The target was peptide deformylase from the Terrabacteria group.

Target sequence: MVRPIVKDAMFLGQPSEEAAKSDLSIANDLIDTLKAHVGHCVGLAANMIGEKKRIIAVCVGKSHLVMLNPEIVKSSTEQYEAEEGCLSLPGQRKTLRHEWVEVVYRDIKFRKQKNKFSGFTAQIIQHEIDHCNGVLI

Starting minibinder sequence: DEEIQEELVEISQDVVDEADYYVERGELSEEQADELHDEFFDRQMQIIDAGSAELLRQAAELREEYKRLLREAAARNAQ

This is the structural model for those sequences.
Amino acid sequence: MVRPIVKDAMFLGQPSEEAAKSDLSIANDLIDTLKAHVGHCVGLAANMIGEKKRIIAVCVGKSHLVMLNPEIVKSSTEQYEAEEGCLSLPGQRKTLRHEWVEVVYRDIKFRKQKNKFSGFTAQIIQHEIDHCNGVLI
Amino acid sequence: DEEIQEELVEISQDVVDEADYYVERGELSEEQADELHDEFFDRQMQIIDAGSAELLRQAAELREEYKRLLREAAARNAQ
Repeated sequence: MVRPIVKDAMFLGQPSEEAAKSDLSIANDLIDTLKAHVGHCVGLAANMIGEKKRIIAVCVGKSHLVMLNPEIVKSSTEQYEAEEGCLSLPGQRKTLRHEWVEVVYRDIKFRKQKNKFSGFTAQIIQHEIDHCNGVLI
Repeated sequence: DEEIQEELVEISQDVVDEADYYVERGELSEEQADELHDEFFDRQMQIIDAGSAELLRQAAELREEYKRLLREAAARNAQ
């Protein structure tokens, strides 16, 4: 189900909790919501749809990938400055991003996965994990 | 190269789907599946880090190797 985008900075500034298998309906809502914003948005965190669970959805090529409990377990030493925004906040903000990340997560069936991402995809993943940590970015 | 990353995700998903098939049937334990998954992920990272022009072929070959290992482990449990 497509969900409304949360705009409340007090809510968005709170850290999200670990997701469980019972939270998979939130993951499906997050994918639906991301697809509804195609062309305007390439990633979402669950708190942006009102759920403080560590769940993100990102575009990878033409596909949409959901990650429950994403954790960056390795990253490049090389970083670059990026200017980023999101649907919940006005304007853009500068931040430093790792060129690549290795991420451990649970997939849409709550099964363990590990993959390496680089470039813009890695940037978006880092951005959405920041949202899970209550960072207003 | 987002298309390569998309395909690598799909390859990893295929291995996990194969293991899940056996686990759901009671033919493989969650622990056995996790051990083989961790080994697959480590070897896939090595392939990606090597950065070969044959990256996707090597990942596909690794996938087929691990699908065989999963099937063999399930068969041994059925004895």

All structures and effects on binding were computed rather than measured, with each outcome reflecting a model's assessment of the predicted interface.

## Design 1

The binder edits Glu2Pro, Asp17Leu and Asp49Leu were predicted to be strongly unfavourable relative to the starting design. The aspartates had formed salt bridges with target Arg111 and Lys116, respectively, which leucine could not supply. Their loss may have contributed, but the variant could not be placed reliably on the target.

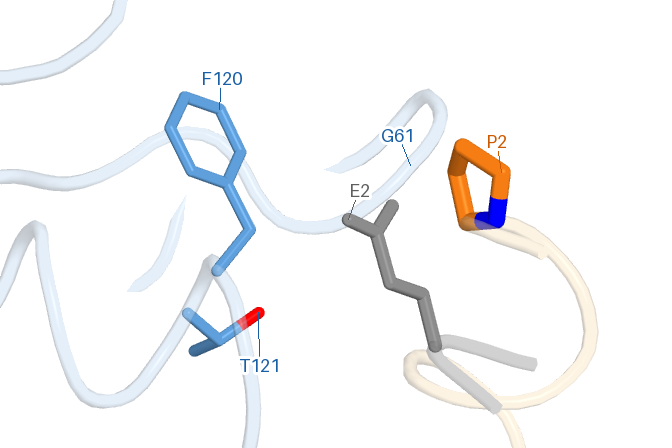
Glu2Pro near target Gly61, Phe120 and Thr121, with the old side chain in grey, the new one in orange and target residues in blue. Here and below, any dashes link polar atoms that lie close in one sampled model; the discussion ignores those that don't recur across predictions.

## Design 2

With Glu6Ala and Met45Ile, the modelled interaction was favoured over that of the starting design. Binder Ala6 kept the packing against target Val60 but gave up hydrogen bonds to Lys62 and Ser63. Ile45 retained methionine's contacts with target Glu102, Lys114 and Asn115 and added Lys116, suggesting that its branched hydrocarbon suited the aliphatic stems of these side chains.

Elsewhere, binder Glu2 and Glu3 gained hydrogen bonds to the target backbone at Gly61 and Lys62, and Asp17 gained a salt bridge to target Lys109, while Gln5 lost its packing against target Phe117. Neither edit could be credited alone, and both entered the running best.

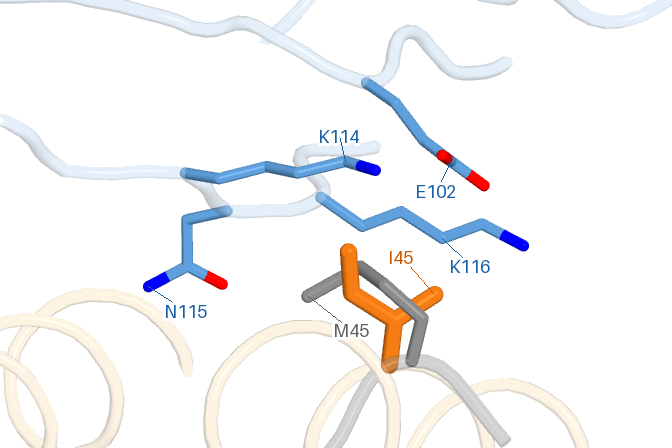
Met45Ile beside target Glu102, Lys114, Asn115 and Lys116.

## Design 3

Predicted affinity for the Val16Tyr and Asp38Gln variant fell far below that of the running best. Binder Val16 had rested against target Arg111, and Asp38 had paired with target Lys112. Crowding by tyrosine and loss of the charge pair were both plausible, although no dependable complex emerged to distinguish them.

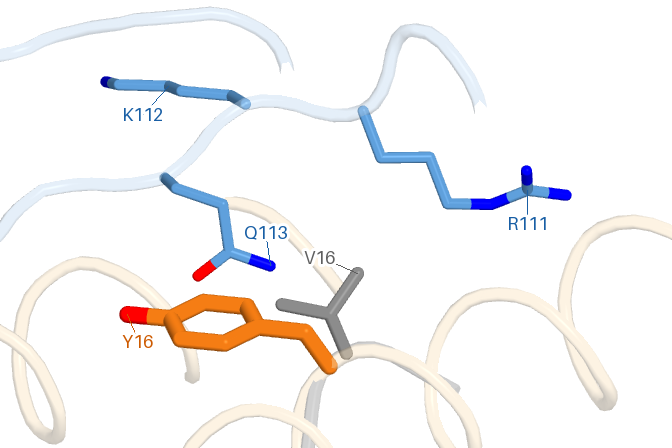
Val16Tyr superimposed on the earlier design's pose, near target Arg111, Lys112 and Gln113.

## Design 4

Together, Leu8Glu and Asp38Val were predicted to destabilize the complex severely. Valine could not preserve the salt bridge to target Lys112, and glutamate put a charge where binder Leu8 had only grazed target Asn115. The binding geometry was too uncertain to assign new contacts.

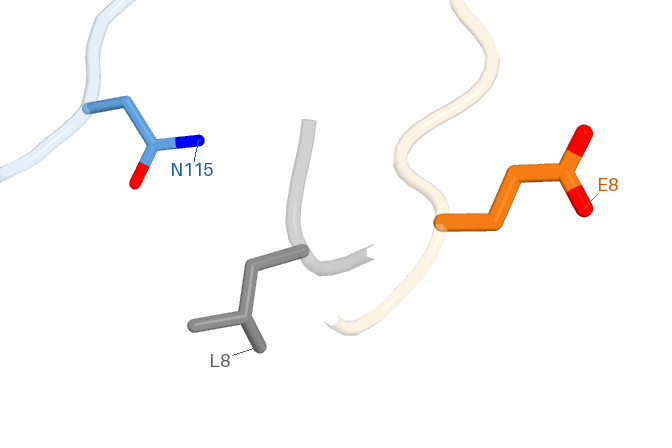
Leu8Glu overlaid on the earlier design's pose, beside target Asn115.

## Design 5

The combination of Leu8Phe, Gln13Ile and Gln46Glu was computed to be highly unfavourable. Binder Phe8 still only brushed target Asn115, Ile13 lightly touched target Arg111 and Gln113, and position 46 had no persistent partner before or after. These contacts did not explain the decline.

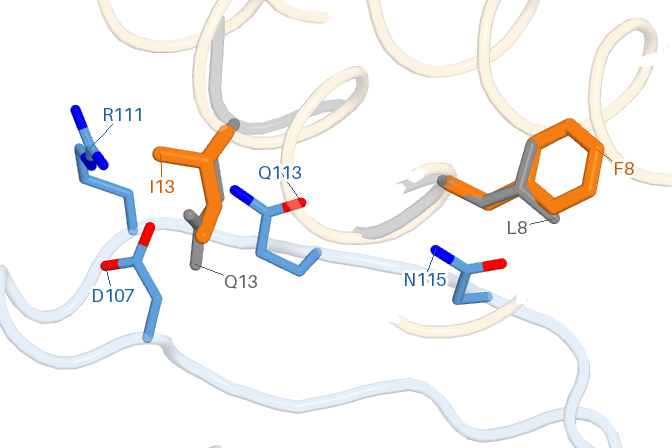
Gln13Ile and Leu8Phe with target Asp107, Arg111, Gln113 and Asn115.

## Design 6

With Glu3Gln, Glu24Lys and Ile45Thr, interaction with the target was expected to be strongly disfavoured. The smaller, more polar threonine kept only a glancing contact with target Lys116 in place of isoleucine's broad packing. Binder Gln3 lost the hydrogen bond to target Lys62, and Asp38 lost its salt bridge to target Lys112, while position 24 remained without a stable partner. Any of these losses could have contributed.

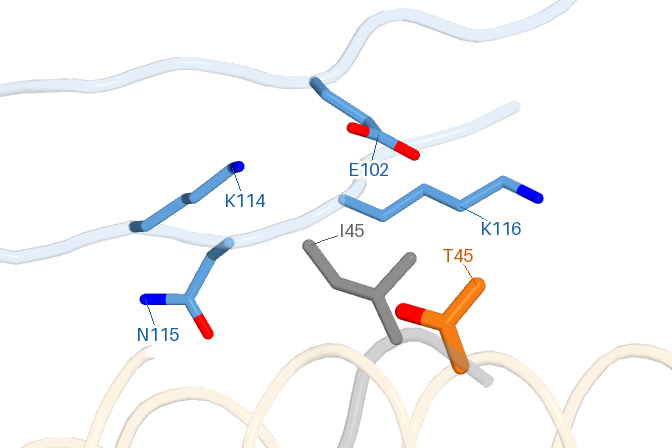
Ile45Thr beside target Glu102, Lys114, Asn115 and Lys116.

## Design 7

Computed affinity for the Glu2Met, Ala6Ile and Asp38Gly variant dropped sharply. Binder Met2 lay against target Val60 and Gly61 without glutamate's hydrogen bond, and position 6 shifted from target Val60 to Ser63. Gly38 lost the salt bridge to target Lys112, and binder Val9 parted from target Leu65. The new nonpolar contacts apparently did not compensate.

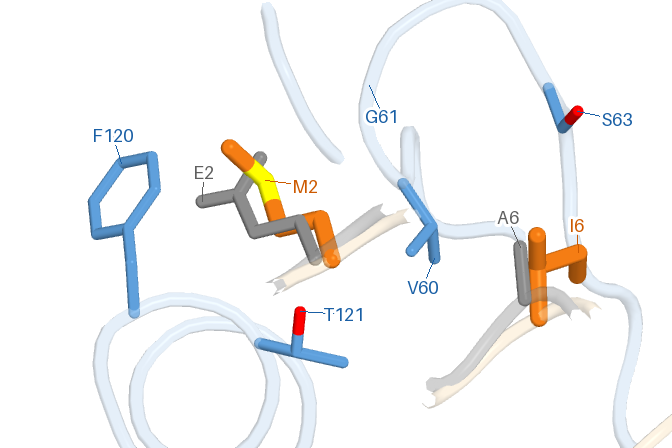
Glu2Met and Ala6Ile near target Val60, Gly61 and Ser63.

## Design 8

Ala6Arg with Asp20Glu left the predicted stability of the complex about the same, and neither edit was retained. Binder Arg6 reached target Ser63 as well as Val60, while Glu20 preserved the salt bridge to target Arg111. Binder Gln44 gained a hydrogen bond to target Asn115 as Glu2 lost its bond to target Gly61. Both edited positions seemed to accommodate longer side chains.

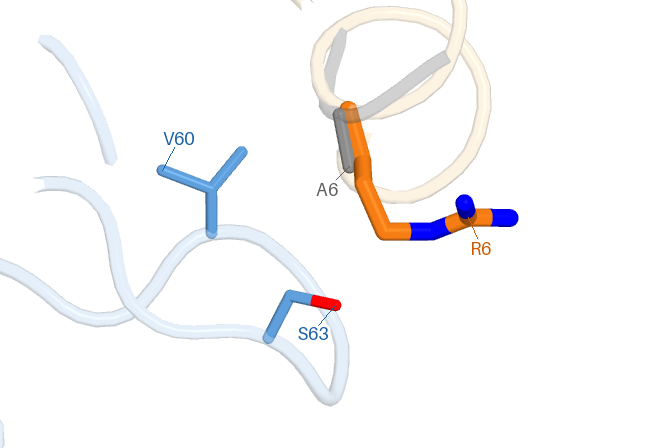
Ala6Arg beside target Val60 and Ser63.

## Design 9

The edits Glu2Ser, Glu24Tyr and Asp38Trp were predicted to be very unfavourable. Binder Ser2 kept the hydrogen bond to target Gly61, and Tyr24 made no lasting contact. Trp38 lay against target Val104, Lys112 and Lys114 but forfeited the salt bridge, suggesting that bulk was a poor substitute for charge here, although this edit was not isolated.

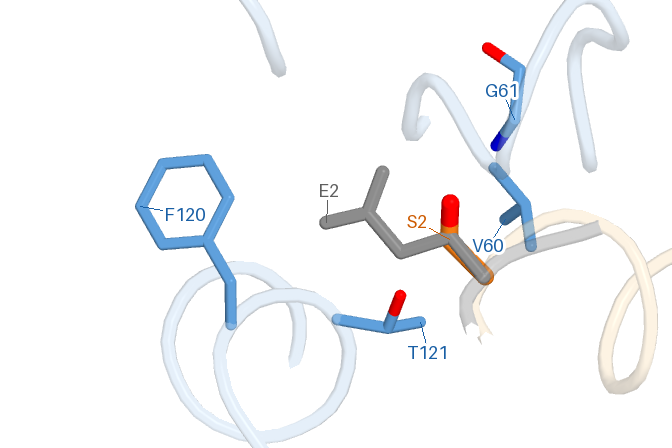
Glu2Ser with target Val60, Gly61, Phe120 and Thr121.

## Design 10

With Glu2Asp and Phe41Trp, the modelled interaction was essentially unaffected, and the running best stood. Binder Asp2 formed a hydrogen bond with target Thr121 instead of Gly61. Trp41 covered target Lys112, Gln113 and Lys114 as phenylalanine had, consistent with either aromatic face suiting this stretch of strand.

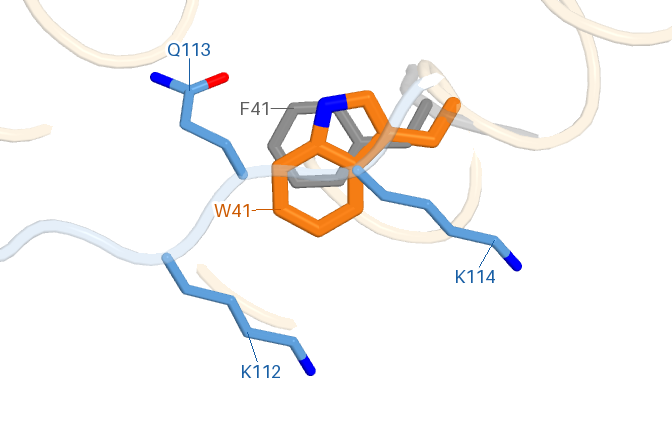
Phe41Trp beside target Lys112, Gln113 and Lys114.

## Design 11

Predicted affinity for the Leu8Met, Val9Ala and Gln13Arg variant declined steeply. Binder Val9 had nestled against the hydrophobic target residues Leu65 and Phe117, whereas alanine only skimmed Leu65 and Asn115. Met8 remained peripheral, and Arg13 gained packing against target Asp107. An underfilled hydrophobic patch was one likely cause.

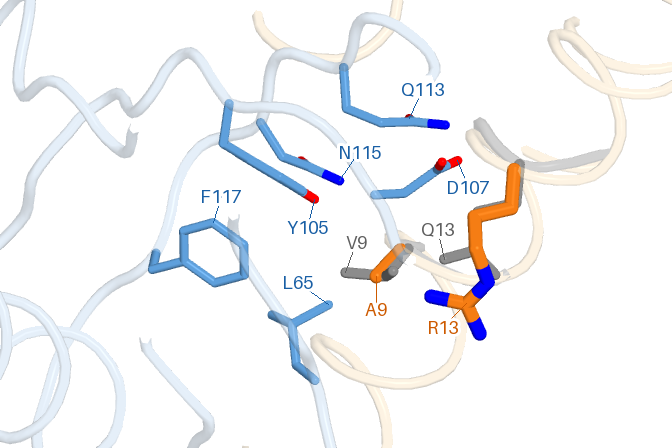
Val9Ala and Gln13Arg with target Leu65, Asp107, Asn115 and Phe117.

## Design 12

Phe41Leu and Ile45Tyr greatly destabilized the modelled complex. Binder Leu41 held only target Gln113, losing the flanking lysines. Tyr45 gained a hydrogen bond to target Glu102 but no longer covered Asn115 or Lys116, and binder Asp42 lost its salt bridge to target Lys114. The pair appeared to fit the strand less well.

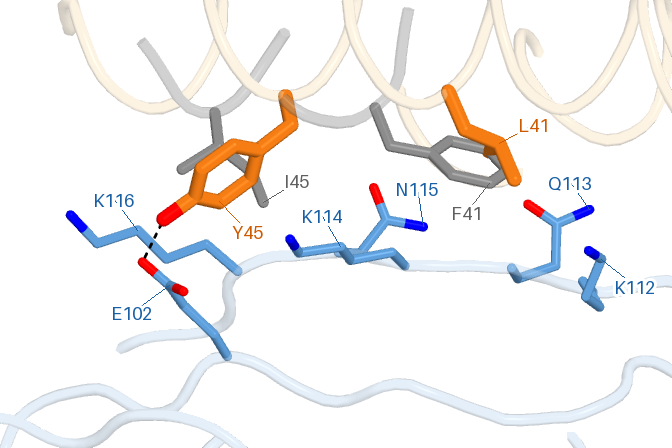
Ile45Tyr and Phe41Leu with target Glu102 and Lys112 through Lys116.

## Design 13

The combination of Gln13Ile, His37Asn and Gln44Lys was computed to be favourable, and all three edits joined the running best. Binder Lys44, a longer hydrogen-bond donor, bonded to target Asn115, which glutamine had only brushed. Binder Ser12 also switched its hydrogen bond from target Gln113 to Asn115, while Ile13 remained marginal and Asn37 had no stable partner.

Bonding around target Asn115 may have helped, but similar bonds had accompanied a large decline in design 9, as had Gln13Ile in design 5. The gain could therefore be assigned only to the combination.

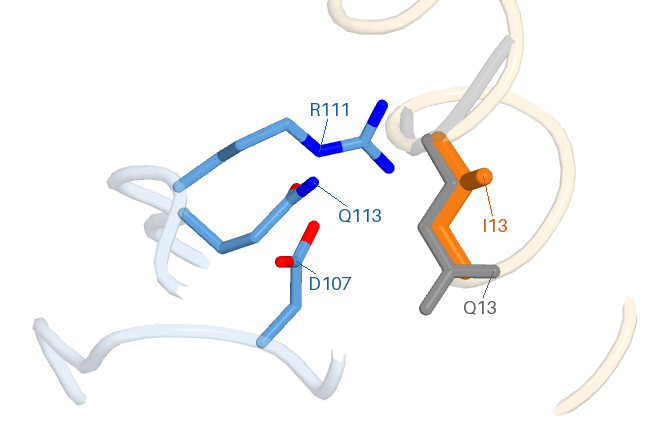
Gln13Ile near target Asp107, Arg111 and Gln113.

## Design 14

With Glu2Phe, Gln5Tyr and Ile45Gly, binding was predicted to be heavily disfavoured relative to the new running best. Binder Phe2 traded its hydrogen bond for packing against target Phe120, and Tyr5 added contacts with target Phe117 and Ser118. Gly45, however, abandoned target Glu102, Lys114 and Lys116. That loss, perhaps compounded by glycine's poor helix propensity, may have outweighed the additions.

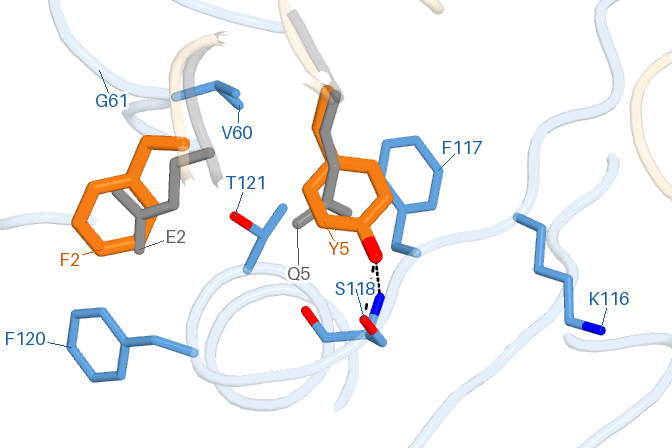
Gln5Tyr and Glu2Phe with target Gly61, Phe117, Ser118 and Phe120.

## Design 15

Expected affinity for the Ala6Ser and Phe41Thr variant went down. Binder Ser6 stayed against target Val60 and added a hydrogen bond to Ser63, but Thr41 reached only target Lys114. As in design 12, binder Asp42 lost its salt bridge, suggesting that an aromatic ring at position 41 also supported neighbouring contacts.

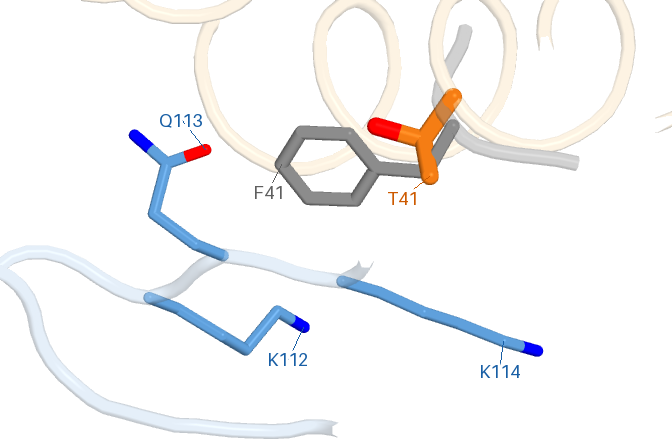
Phe41Thr beside target Lys112, Gln113 and Lys114.

## Design 16

Ala6Glu, Ile45Trp and Glu54Gly were predicted to weaken the complex greatly. Binder position 6 reverted to its starting residue, and the loop residue Glu54 had made no sustained target contact. Tryptophan may have been too bulky for isoleucine's site among target Glu102, Lys114 and Lys116, but without a credible binding pose this remained conjecture.

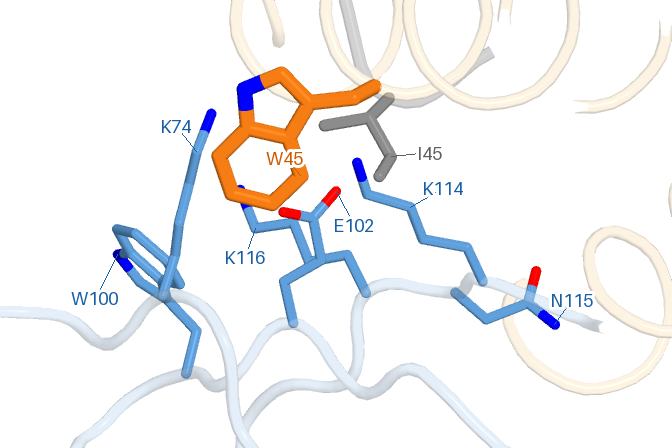
Ile45Trp with target Trp100, Glu102, Lys114 and Lys116.

## Design 17

The pairing of Glu2Ile and Leu8Glu was computed to be strongly unfavourable. Isoleucine's side chain could not reproduce the hydrogen bond to target Gly61. Binder Leu8 had scarcely touched the target, so a charge there might instead have disturbed the binder's own packing. As in design 4, which shared Leu8Glu, no reliable placement was obtained.

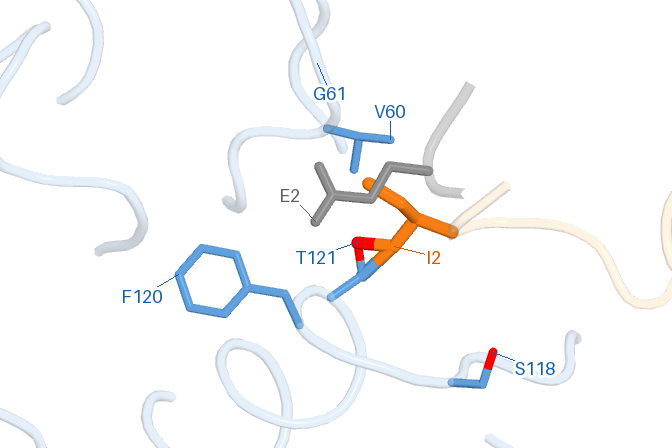
Glu2Ile near target Val60, Gly61, Phe120 and Thr121.

## Design 18

With Val9Gln and Val16Trp, the predicted interaction was severely disfavoured. A polar amide replaced the valine that had met target Leu65 and Phe117, and a large indole replaced the one beside target Arg111. Either could have spoiled the fit, although the new contacts could not be established.

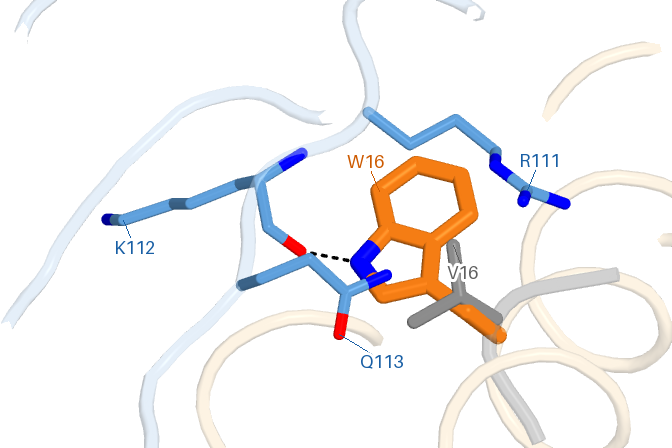
Val16Trp superimposed on the earlier design's pose, near target Arg111, Lys112 and Gln113.

## The resulting binder

Design 13 was the best overall, with predicted binding far better than that of the starting design. It carried Glu6Ala, Gln13Ile, His37Asn, Gln44Lys and Met45Ile.

Final sequence: DEEIQAELVEISIDVVDEADYYVERGELSEEQADELNDEFFDRKIQIIDAGSAELLRQAAELREEYKRLLREAAARNAQ

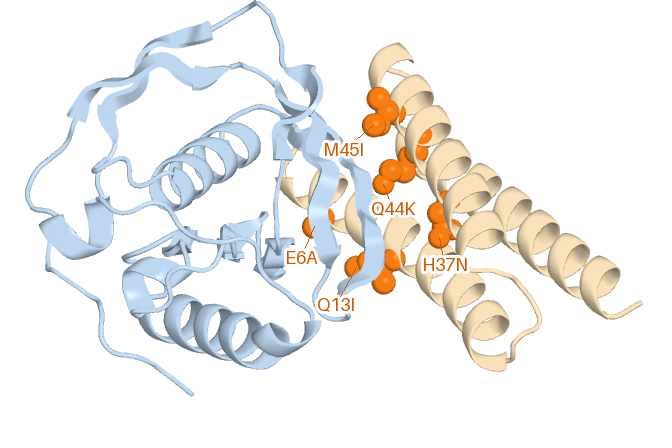
The final complex, with the target in pale blue, the binder in pale orange and side chains that differ from the start as orange spheres.

Because edits always came in groups, the preferences at individual positions were inferences. The predictions favoured a binder that laid nonpolar side chains from two helices against the target's strands. On the first helix, these were valine at position 9 against target Leu65 and Phe117, valine at 16 against target Arg111, and alanine at 6 against target Val60, where arginine also seemed tolerated. On the second, they were an aromatic ring at 41 across target Lys112 to Lys114, and isoleucines at 45 and 48 around target Lys116.

Around this packing, the favoured designs met the target's basic residues with acidic ones: binder Asp17 with target Lys109 and Arg111, Asp20 with Arg111, Asp38 with Lys112, Asp42 with Lys114, and Asp49 with Lys116. Polar binder residues at 2, 3 and 5 formed hydrogen bonds to the target backbone, and in the best design Ser12 and Lys44 bonded to target Asn115.

The predictions argued against removing the acid at binder position 38, introducing one at 8, shrinking Val9 or making it polar, placing large aromatics at 16 or 45, losing the ring at 41, or reducing Ile45 to threonine or glycine. Overall, they favoured preserving close packing and charge pairs over trading them for new contacts elsewhere.